The binder, an antibody Fv, covers a surface of an ABM domain-containing protein formed by two proline-rich, acidic loops and the strand residues next to them. Structures and outcomes alike are computed rather than measured, with each change in binding inferred from how a predictive model rates the variant's interface.

Target sequence: MSVALMWEARAEAGRGPELLDWARAQALEPPPVRRETFRAPQDRVLVITWWDAPYEAEVPELPAPPPELVSRPPHRWRFEPAD

Starting design: VH: DVQLQESGPSLVKPSQTLSLTCSVTGDSIRIGAWSWIRKFPGNRLEYMGYVTKDGRTKYNPSLKSRISITRDTSKNQYYLDLNSVTTEDTATYYCANASGNYWGQGTLVTVSA VL: DIVLTQSPATLSVTPGNSVSLSCRASQSVRSYLHWYQQKSHESPRLLIKYASFRASGIPSRFRGRGRGTRFRLSINSVETEDFGMYFCQQIGKFPYTFGGGTKLEIK

The predicted pose of the binder on its target:
């Protein structure tokens, strides 16, 4: 019984590293079973969190970044294991 | 199959440091968060604190600076140190993962002169 | 700290009957509440996570509900293996406090 949450954001041009640092600093309470942070071209940051919870469960989520840091609102999606 | 096992002394004298080890098998402590909880006589449970995969810790304010939770990822173990114990620290100590799915069997630690 | 008040302290029931256990929080914990069972000489066993979702391997006779400050654990048709202590735990605000427990015993 698990759910993965995807949080993806794009920084203002050239501010990807600052967004990455900000995202890595965000504490989640309670902490997830697993948390991984990724960077991608065009100043994008992805955080995936895994939770021992059903797909529908309300679990902690990363907040929206400071508005001045990002070019758009973050994208948020839920996934369940396929395997 | 995930298993947690507490180990350490069963008797500690007042003013000493209580030191316990949690050995984890079937999962890596480099993933998730790992907790210590204790149960006092009379069935009162207290959440003591946790350590995360990136080494961050959070400690119950009731324990102030007496508590330290550390880890050794090469041994897949994490540890509890509780300084300056008194008889009020007599309890059964459990290690557990943060989700609460997996608990050790518990170890009774008695603090007595 | 968020205080969790469990009631009743002791609940006597004849096997086959149903019971409901209460957990009340001193402030909202949204759905961030777990239920545990602890039998004599055993470690706590997670029953319900996030107020209403049964943990793996937990029989369907266990049901949780609630949100905010009021939570209940129901056990339909209590079986002899169900006797023991039941604890709620909030995980919404550190430290993740526990209730004082309800003892479920045979009538």
């Amino acid at each position: 019984m698990s759910v993965a949450l995807m949080w993806e954001a794009r920084a203002e041009a050239g501010r990807g590293p600052e967004l990455l640092d900000w995202a890595r600093a965000q504490a989640l309470e309670p902490p997830p079973v697993r948390r991984e942070t990724f960077r991608a071209p065009q100043d994008r940051v992805l955080v995936i969190t895994w939770w021992d919870a059903p797909y529908e469960a309300e679990v902690p989520e990363l907040p929206a970044p400071p508005p001045e840091l990002v070019s758009r609102p973050p994208h948020r999606w839920r996934f369940e294991p396929a395997d | 199959d995930v298993q947690l096992q507490e180990s350490g002394p069963s008797l500690v004298k007042p003013s000493q440091t209580l030191s316990l080890t949690c050995s984890v098998t079937g999962d890596s402590i480099r993933i998730g968060a790992w907790s210590w909880i204790r149960k006092f006589p009379g069935n009162r449970l207290e959440y003591m604190g946790y350590v995360t995969k990136d080494g961050r810790t959070k400690y119950n304010p009731s324990l102030k600076s007496r508590i330290s939770i550390t880890r050794d990822t090469s041994k897949n173990q994490y540890y509890l140190d509780l300084n300056s114990v008194t008889t009020e620290d007599t309890a059964t100590y459990y290690c557990a993962n943060a989700s609460g799915n997996y608990w050790g069997q518990g170890t009774l630690v008695t603090v007595s002169a | 700290d968020i205080v969790l008040t469990q009631s009743p302290a002791t609940l006597s029931v004849t096997p086959g009957n149903s019971v409901s256990l209460s957990c009340r929080a001193s402030q909202s914990v949204r759905s961030y509440l777990h239920w545990y069972q602890q039998k004599s000489h055993e470690s706590p066993r997670l029953l319900i996570k996030y107020a209403s979702f049964r943990a793996s391997g937990i029989p369907s006779r266990f049901r949780g509900r609630g949100r905010g400050t009021r939570f209940r654990l129901s056990i339909n048709s209590v079986e002899t293996e169900d006797f023991g202590m039941y604890f709620c735990q909030q995980i919404g605000k550190f430290p993740y406090t526990f209730g004082g427990g309800t003892k479920l015993e045979i009538k």

Numbering is sequential along each chain and follows no antibody convention. At the start, the heavy chain lies mainly along target E29 to R35, while the light chain covers target D52 to P60 and also reaches E29 and P30. Each variant is built on, and compared with, the best design so far, called the incumbent.

As a result of light F53L, predicted affinity toward the target is lost in part. Light F53, in CDR-L2, rests against target P54, E56 and A57, whereas the leucine variant cannot be placed reliably on the target. Leucine is hydrophobic too, but probably makes a poor substitute for a flat ring lying against proline.

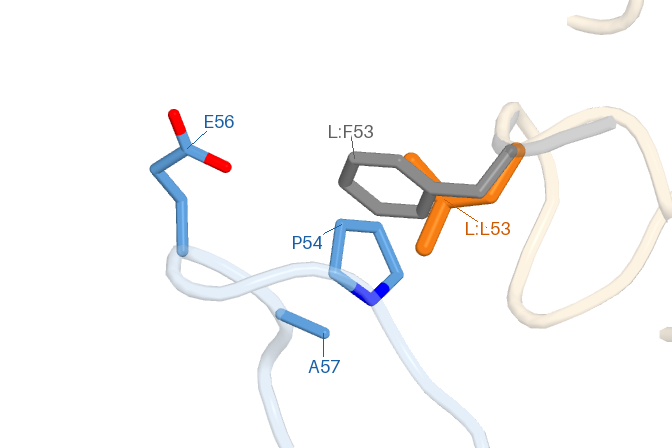
Light F53L beside target P54, E56 and A57, with the old side chain in gray, the new one in orange and target residues in blue. Throughout, dashed lines are the polar contacts of just the one model drawn; only those that persist from model to model count as bonds in the text.

With light Y50R applied, binding to the target is presumably reduced. This CDR-L2 tyrosine sits against target A53 and V59, and with arginine the modelled binding mode becomes uncertain. Although the loop is acidic overall, these particular side chains are nonpolar and likely suit a ring better than a charge.

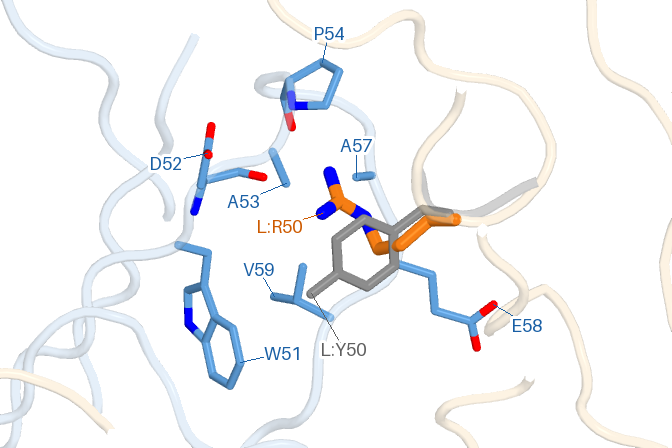
Light Y50R, laid onto the earlier design's pose, with target W51, D52, A53, P54, A57, E58 and V59.

With heavy I31V, the computed affinity stays about where it was. The CDR-H1 isoleucine leans on target R34, while the shorter valine only grazes target V33. The isoleucine contact therefore seems to contribute little, and the incumbent stands.

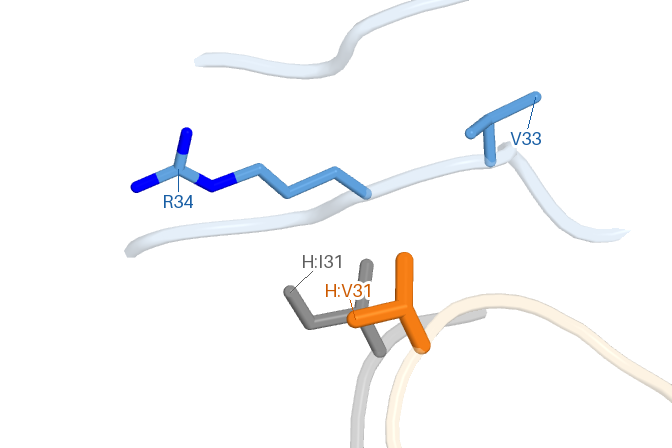
Heavy I31V with target V33 and R34.

For light Y96K, predicted binding deteriorates relative to the incumbent. The CDR-L3 tyrosine forms a hydrogen bond to target E29 and lies against P30; the lysine variant has no dependable placement. Lysine could in principle pair with the glutamate, but it lacks a ring to cover the proline, which may explain the decline.

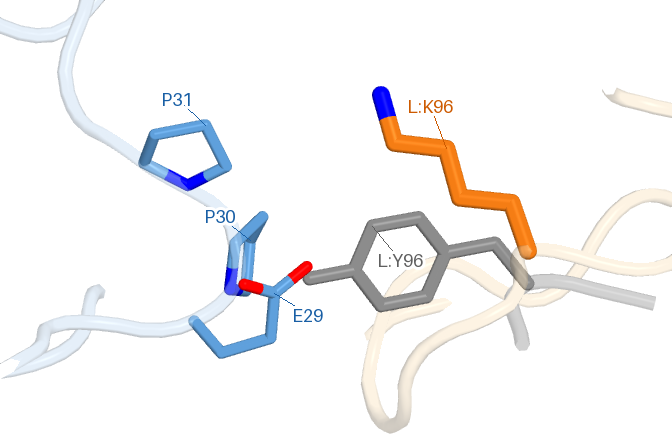
Light Y96K with target E29, P30 and P31.

As a result of light A55V, modelled affinity is neither gained nor lost to any clear degree. The CDR-L2 alanine has no persistent partner, and valine merely brushes target M1. Elsewhere, heavy I31 gains contact with target V33 and light R30 with target E58, while heavy R56 comes near the like charge of target R35. These shifts bring no net benefit, and alanine is retained.

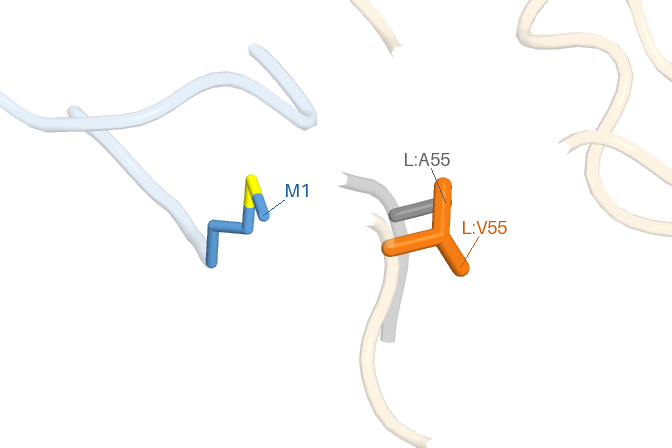
Light A55V with target M1.

With light F53M applied, binding is expected to weaken. The phenylalanine's contacts with target P54, E56 and A57 give way to an uncertain binding mode. As with leucine, a nonpolar chain without a ring appears insufficient here.

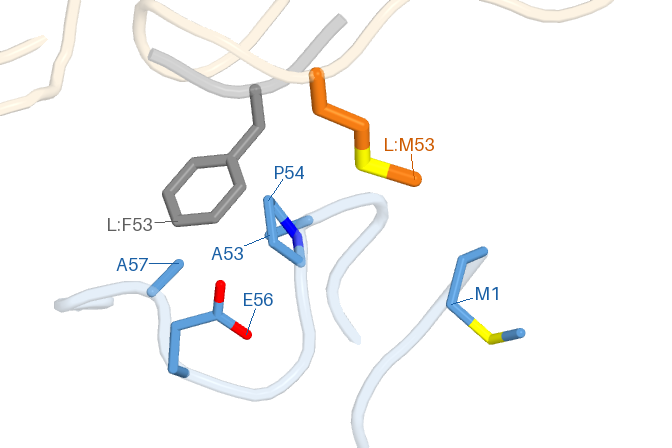
Light F53M with target M1, A53, P54, E56 and A57.

With heavy K53Y, the predicted affinity of the binder for the target rises sharply. The CDR-H2 lysine donates a hydrogen bond to the backbone of target R35, whereas tyrosine lies across target P32, V33 and R34. A broad ring plausibly suits this stretch better, and the replacement also removes a positive charge from the vicinity of the target's arginines.

The surrounding interface adjusts as well: heavy T52 meets target P31, and heavy S99 takes over from heavy N101 in hydrogen bonding to target D52. Heavy A33 loosens from target P31, as does light I91 from target P30. This variant becomes the incumbent.

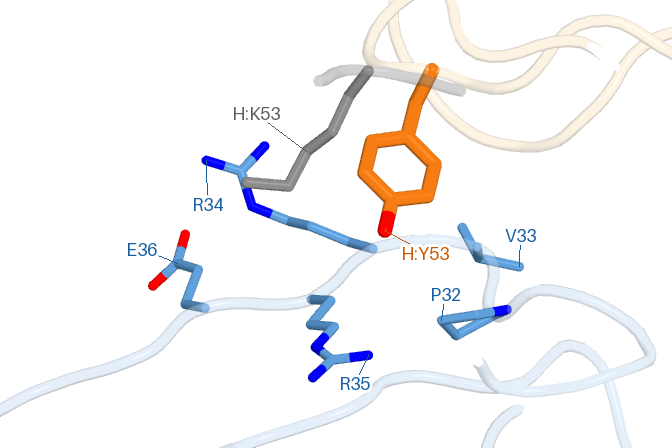
Heavy K53Y with target P32, V33, R34, R35 and E36.

For heavy Y53T, computed binding deteriorates against the new incumbent. Where tyrosine spans target P32 to R34, threonine scarcely reaches V33. The contacts of heavy T52 with target P31 and heavy S99 with target D52 also disappear. Since threonine is uncharged too, the tyrosine's advantage probably depends on the surface its ring covers.

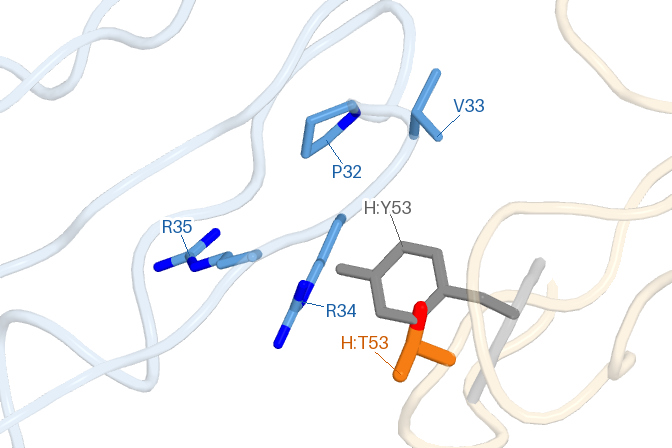
Heavy Y53T with target P32, V33, R34 and R35.

As a result of heavy T52L, affinity is predicted to be essentially unchanged. Both threonine and leucine touch target P31 from this CDR-H2 position. With leucine, heavy Y50 loses its hydrogen bond to target E29 and heavy Y53 its contact with target P32. The added hydrophobic bulk yields no overall gain, so threonine stays.

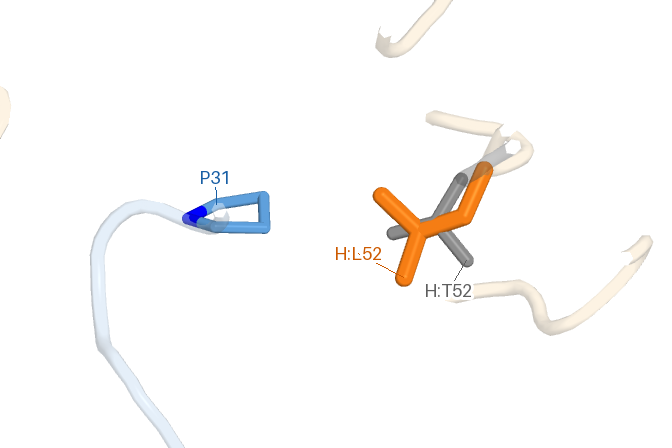
Heavy T52L with target P31.

With heavy Y50L applied, binding to the target is presumably maintained. This CDR-H2 tyrosine hydrogen bonds to target E29 and rests on P31, and leucine holds neither contact. The backbone of light F94 forms a new hydrogen bond to target E29, which may compensate. The incumbent is kept, although its tyrosine appears replaceable.

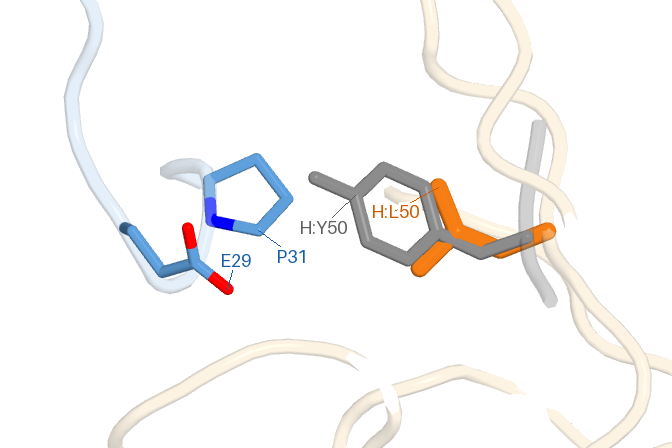
Heavy Y50L with target E29 and P31.

With light F53E, the modelled affinity falls steeply. The ring that covers target P54, E56 and A57 is gone, and no reliable placement emerges. Glutamate would put a negative charge beside target E56, so repulsion likely adds to the loss of packing.

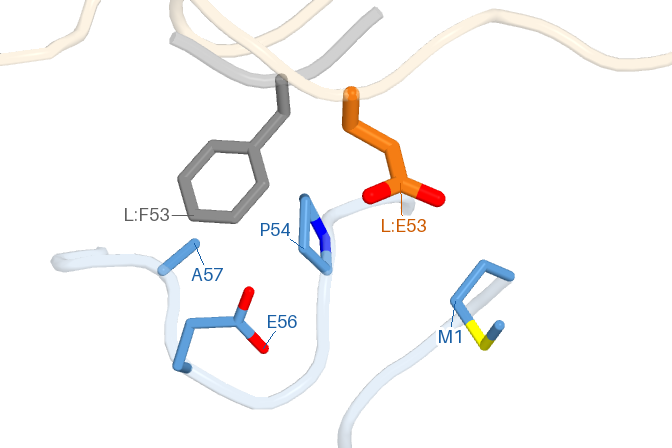
Light F53E with target M1, P54, E56 and A57.

For light R30H, predicted binding deteriorates. The CDR-L1 arginine lies against target E58 and forms a salt bridge with it, while histidine finds no lasting partner. Heavy Y53 also loses contact with target P32, and light Y32 with target P30. Histidine is shorter and mostly neutral at physiological pH, so it is probably a poor match for the glutamate.

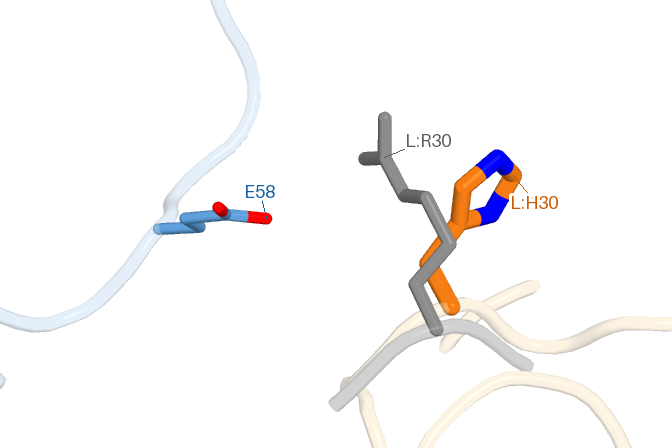
Light R30H with target E58.

As a result of light F53W, some computed affinity is lost. Tryptophan keeps the phenylalanine's contacts with target P54 and E56 but not the one with A57. Taken with the leucine, methionine and glutamate variants, this suggests that the site favors an aromatic ring of phenylalanine's particular size and shape.

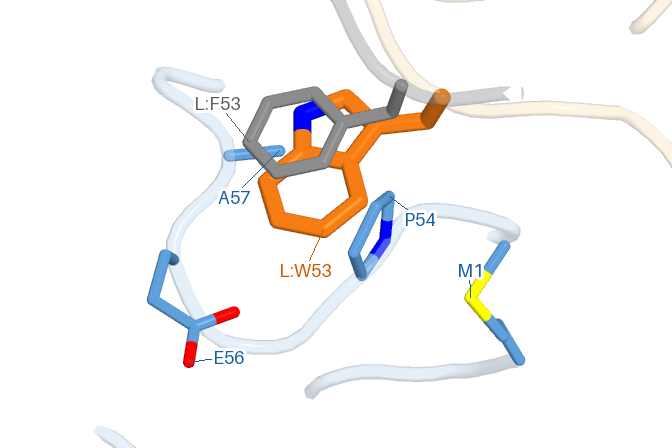
Light F53W with target M1, P54, E56 and A57.

With heavy T52P applied, binding is expected to hold roughly level. Proline gives up the threonine's contact with target P31, and the hydrogen bond to target E29 passes from heavy Y50 to the backbone of light F94. With threonine, leucine and proline faring alike, this side chain seems to matter little, and the incumbent remains.

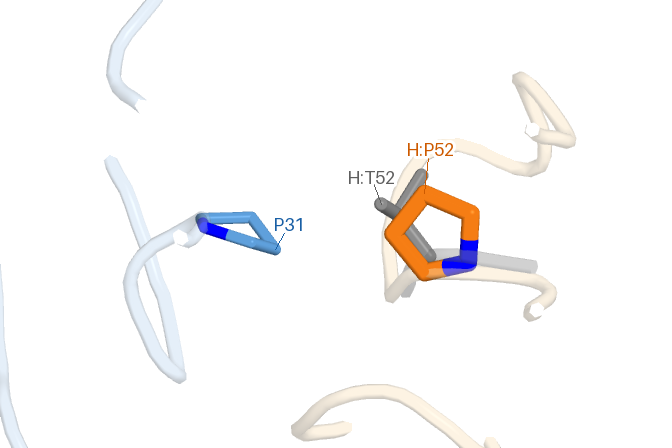
Heavy T52P with target P31.

With heavy A98L, the predicted affinity rises. The CDR-H3 alanine makes no sustained contact with the target, whereas leucine extends to target P31. The longer nonpolar side chain probably fills space beside the proline ring without burying a polar group. This variant is carried forward as the incumbent.

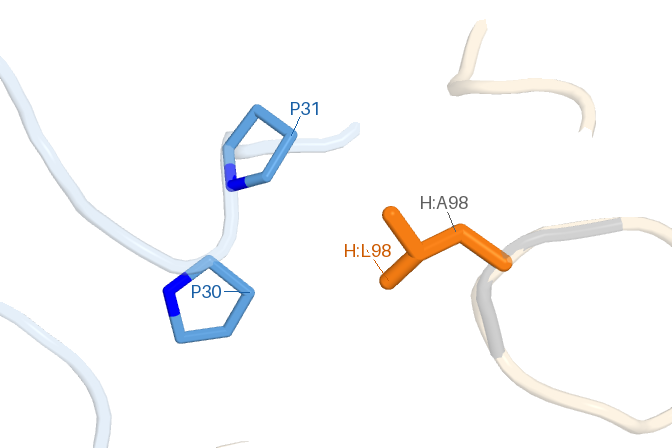
Heavy A98L with target P30 and P31.

For light R30K, modelled binding persists nearly unchanged. The arginine's salt bridge to target E58 dwindles to a glancing contact with lysine. Given the decline with histidine, a long, positively charged side chain near the glutamate may matter more than a well-formed salt bridge. Arginine is retained.

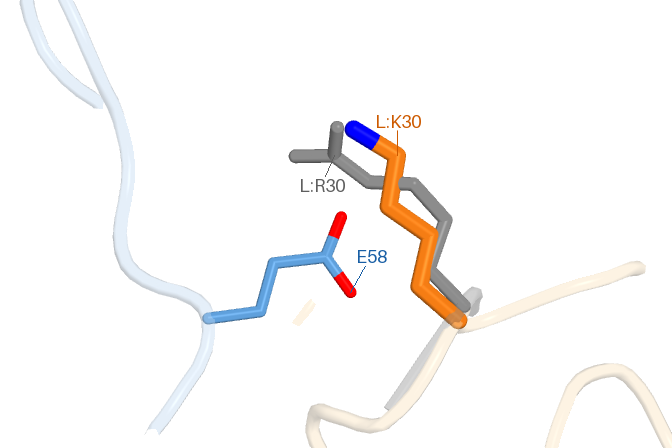
Light R30K with target E58.

As a result of heavy A33V, predicted affinity toward the target is gained. In the incumbent, this CDR-H1 alanine only skims target P31, while valine sits firmly against it. Light K49, in the framework, also gains contact with target P54. As with heavy A98L, more nonpolar bulk beside the proline likely tightens the fit, and the variant becomes the incumbent.

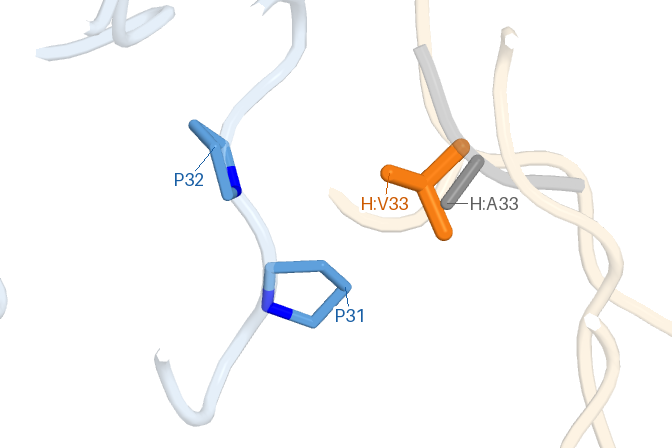
Heavy A33V with target P31 and P32.

With heavy G32Y applied, binding to the target is presumably much reduced. The CDR-H1 glycine makes a backbone-to-backbone hydrogen bond with target V33; tyrosine packs against that residue, but the bond is lost. Light K49 also loses its hydrogen bond to the backbone of target D52 and its contact with P54. The bulky side chain probably holds the main chains apart, disturbing the wider interface, and glycine is kept.

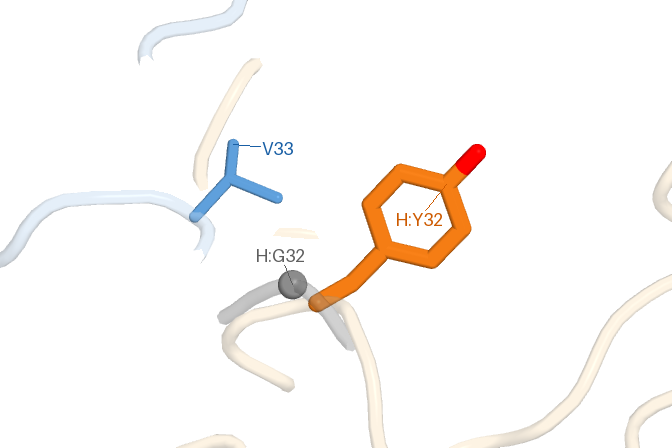
Heavy G32Y with target V33.

The best design overall carries heavy A33V+K53Y+A98L and an unchanged light chain. It is predicted to bind far better than the starting design, and its interface is modelled with confidence.

Final design: VH: DVQLQESGPSLVKPSQTLSLTCSVTGDSIRIGVWSWIRKFPGNRLEYMGYVTYDGRTKYNPSLKSRISITRDTSKNQYYLDLNSVTTEDTATYYCANLSGNYWGQGTLVTVSA VL: DIVLTQSPATLSVTPGNSVSLSCRASQSVRSYLHWYQQKSHESPRLLIKYASFRASGIPSRFRGRGRGTRFRLSINSVETEDFGMYFCQQIGKFPYTFGGGTKLEIK

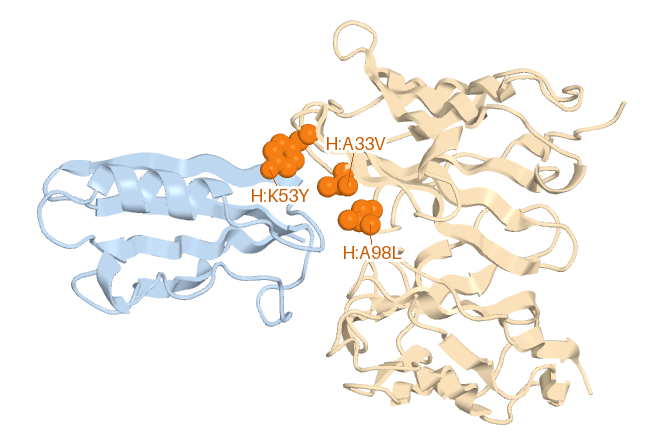
The whole final complex, with the target in pale blue, the binder in pale orange and the side chains that differ from the start as orange spheres.

On this target, the predictions favor close, largely nonpolar packing along P31 to R34. Valine at heavy 33 and leucine at heavy 98 suit target P31, and tyrosine at heavy 53 covers target V33 and R34. Glycine at heavy 32 appears to allow the close approach needed for backbone hydrogen bonding to target V33. In the light chain, the preferred residues are phenylalanine at 53 against target P54, E56 and A57, tyrosine at 50 against target A53 and V59, and tyrosine at 96 against target E29 and P30.

Around this packing, a long basic side chain at light 30, either arginine or lysine, is favored near target E58. The final model also pairs heavy K58 with target E29, light K49 with target D52 and light R67 with target E58. Heavy S99 and N101 hydrogen bond to target D52, and light Y32 spans target P30 and E58 to P60, but no variant tests any of these positions. Heavy 31, 50 and 52 and light 55 tolerate the replacements tried.

The predictions argue most strongly against bulk at heavy 32 and an acidic residue at light 53. They also disfavor the other replacements tried for that phenylalanine, a return to lysine or a change to threonine at heavy 53, histidine at light 30, and exchanging the tyrosine at light 50 or 96 for a positive charge, even with acidic target residues nearby.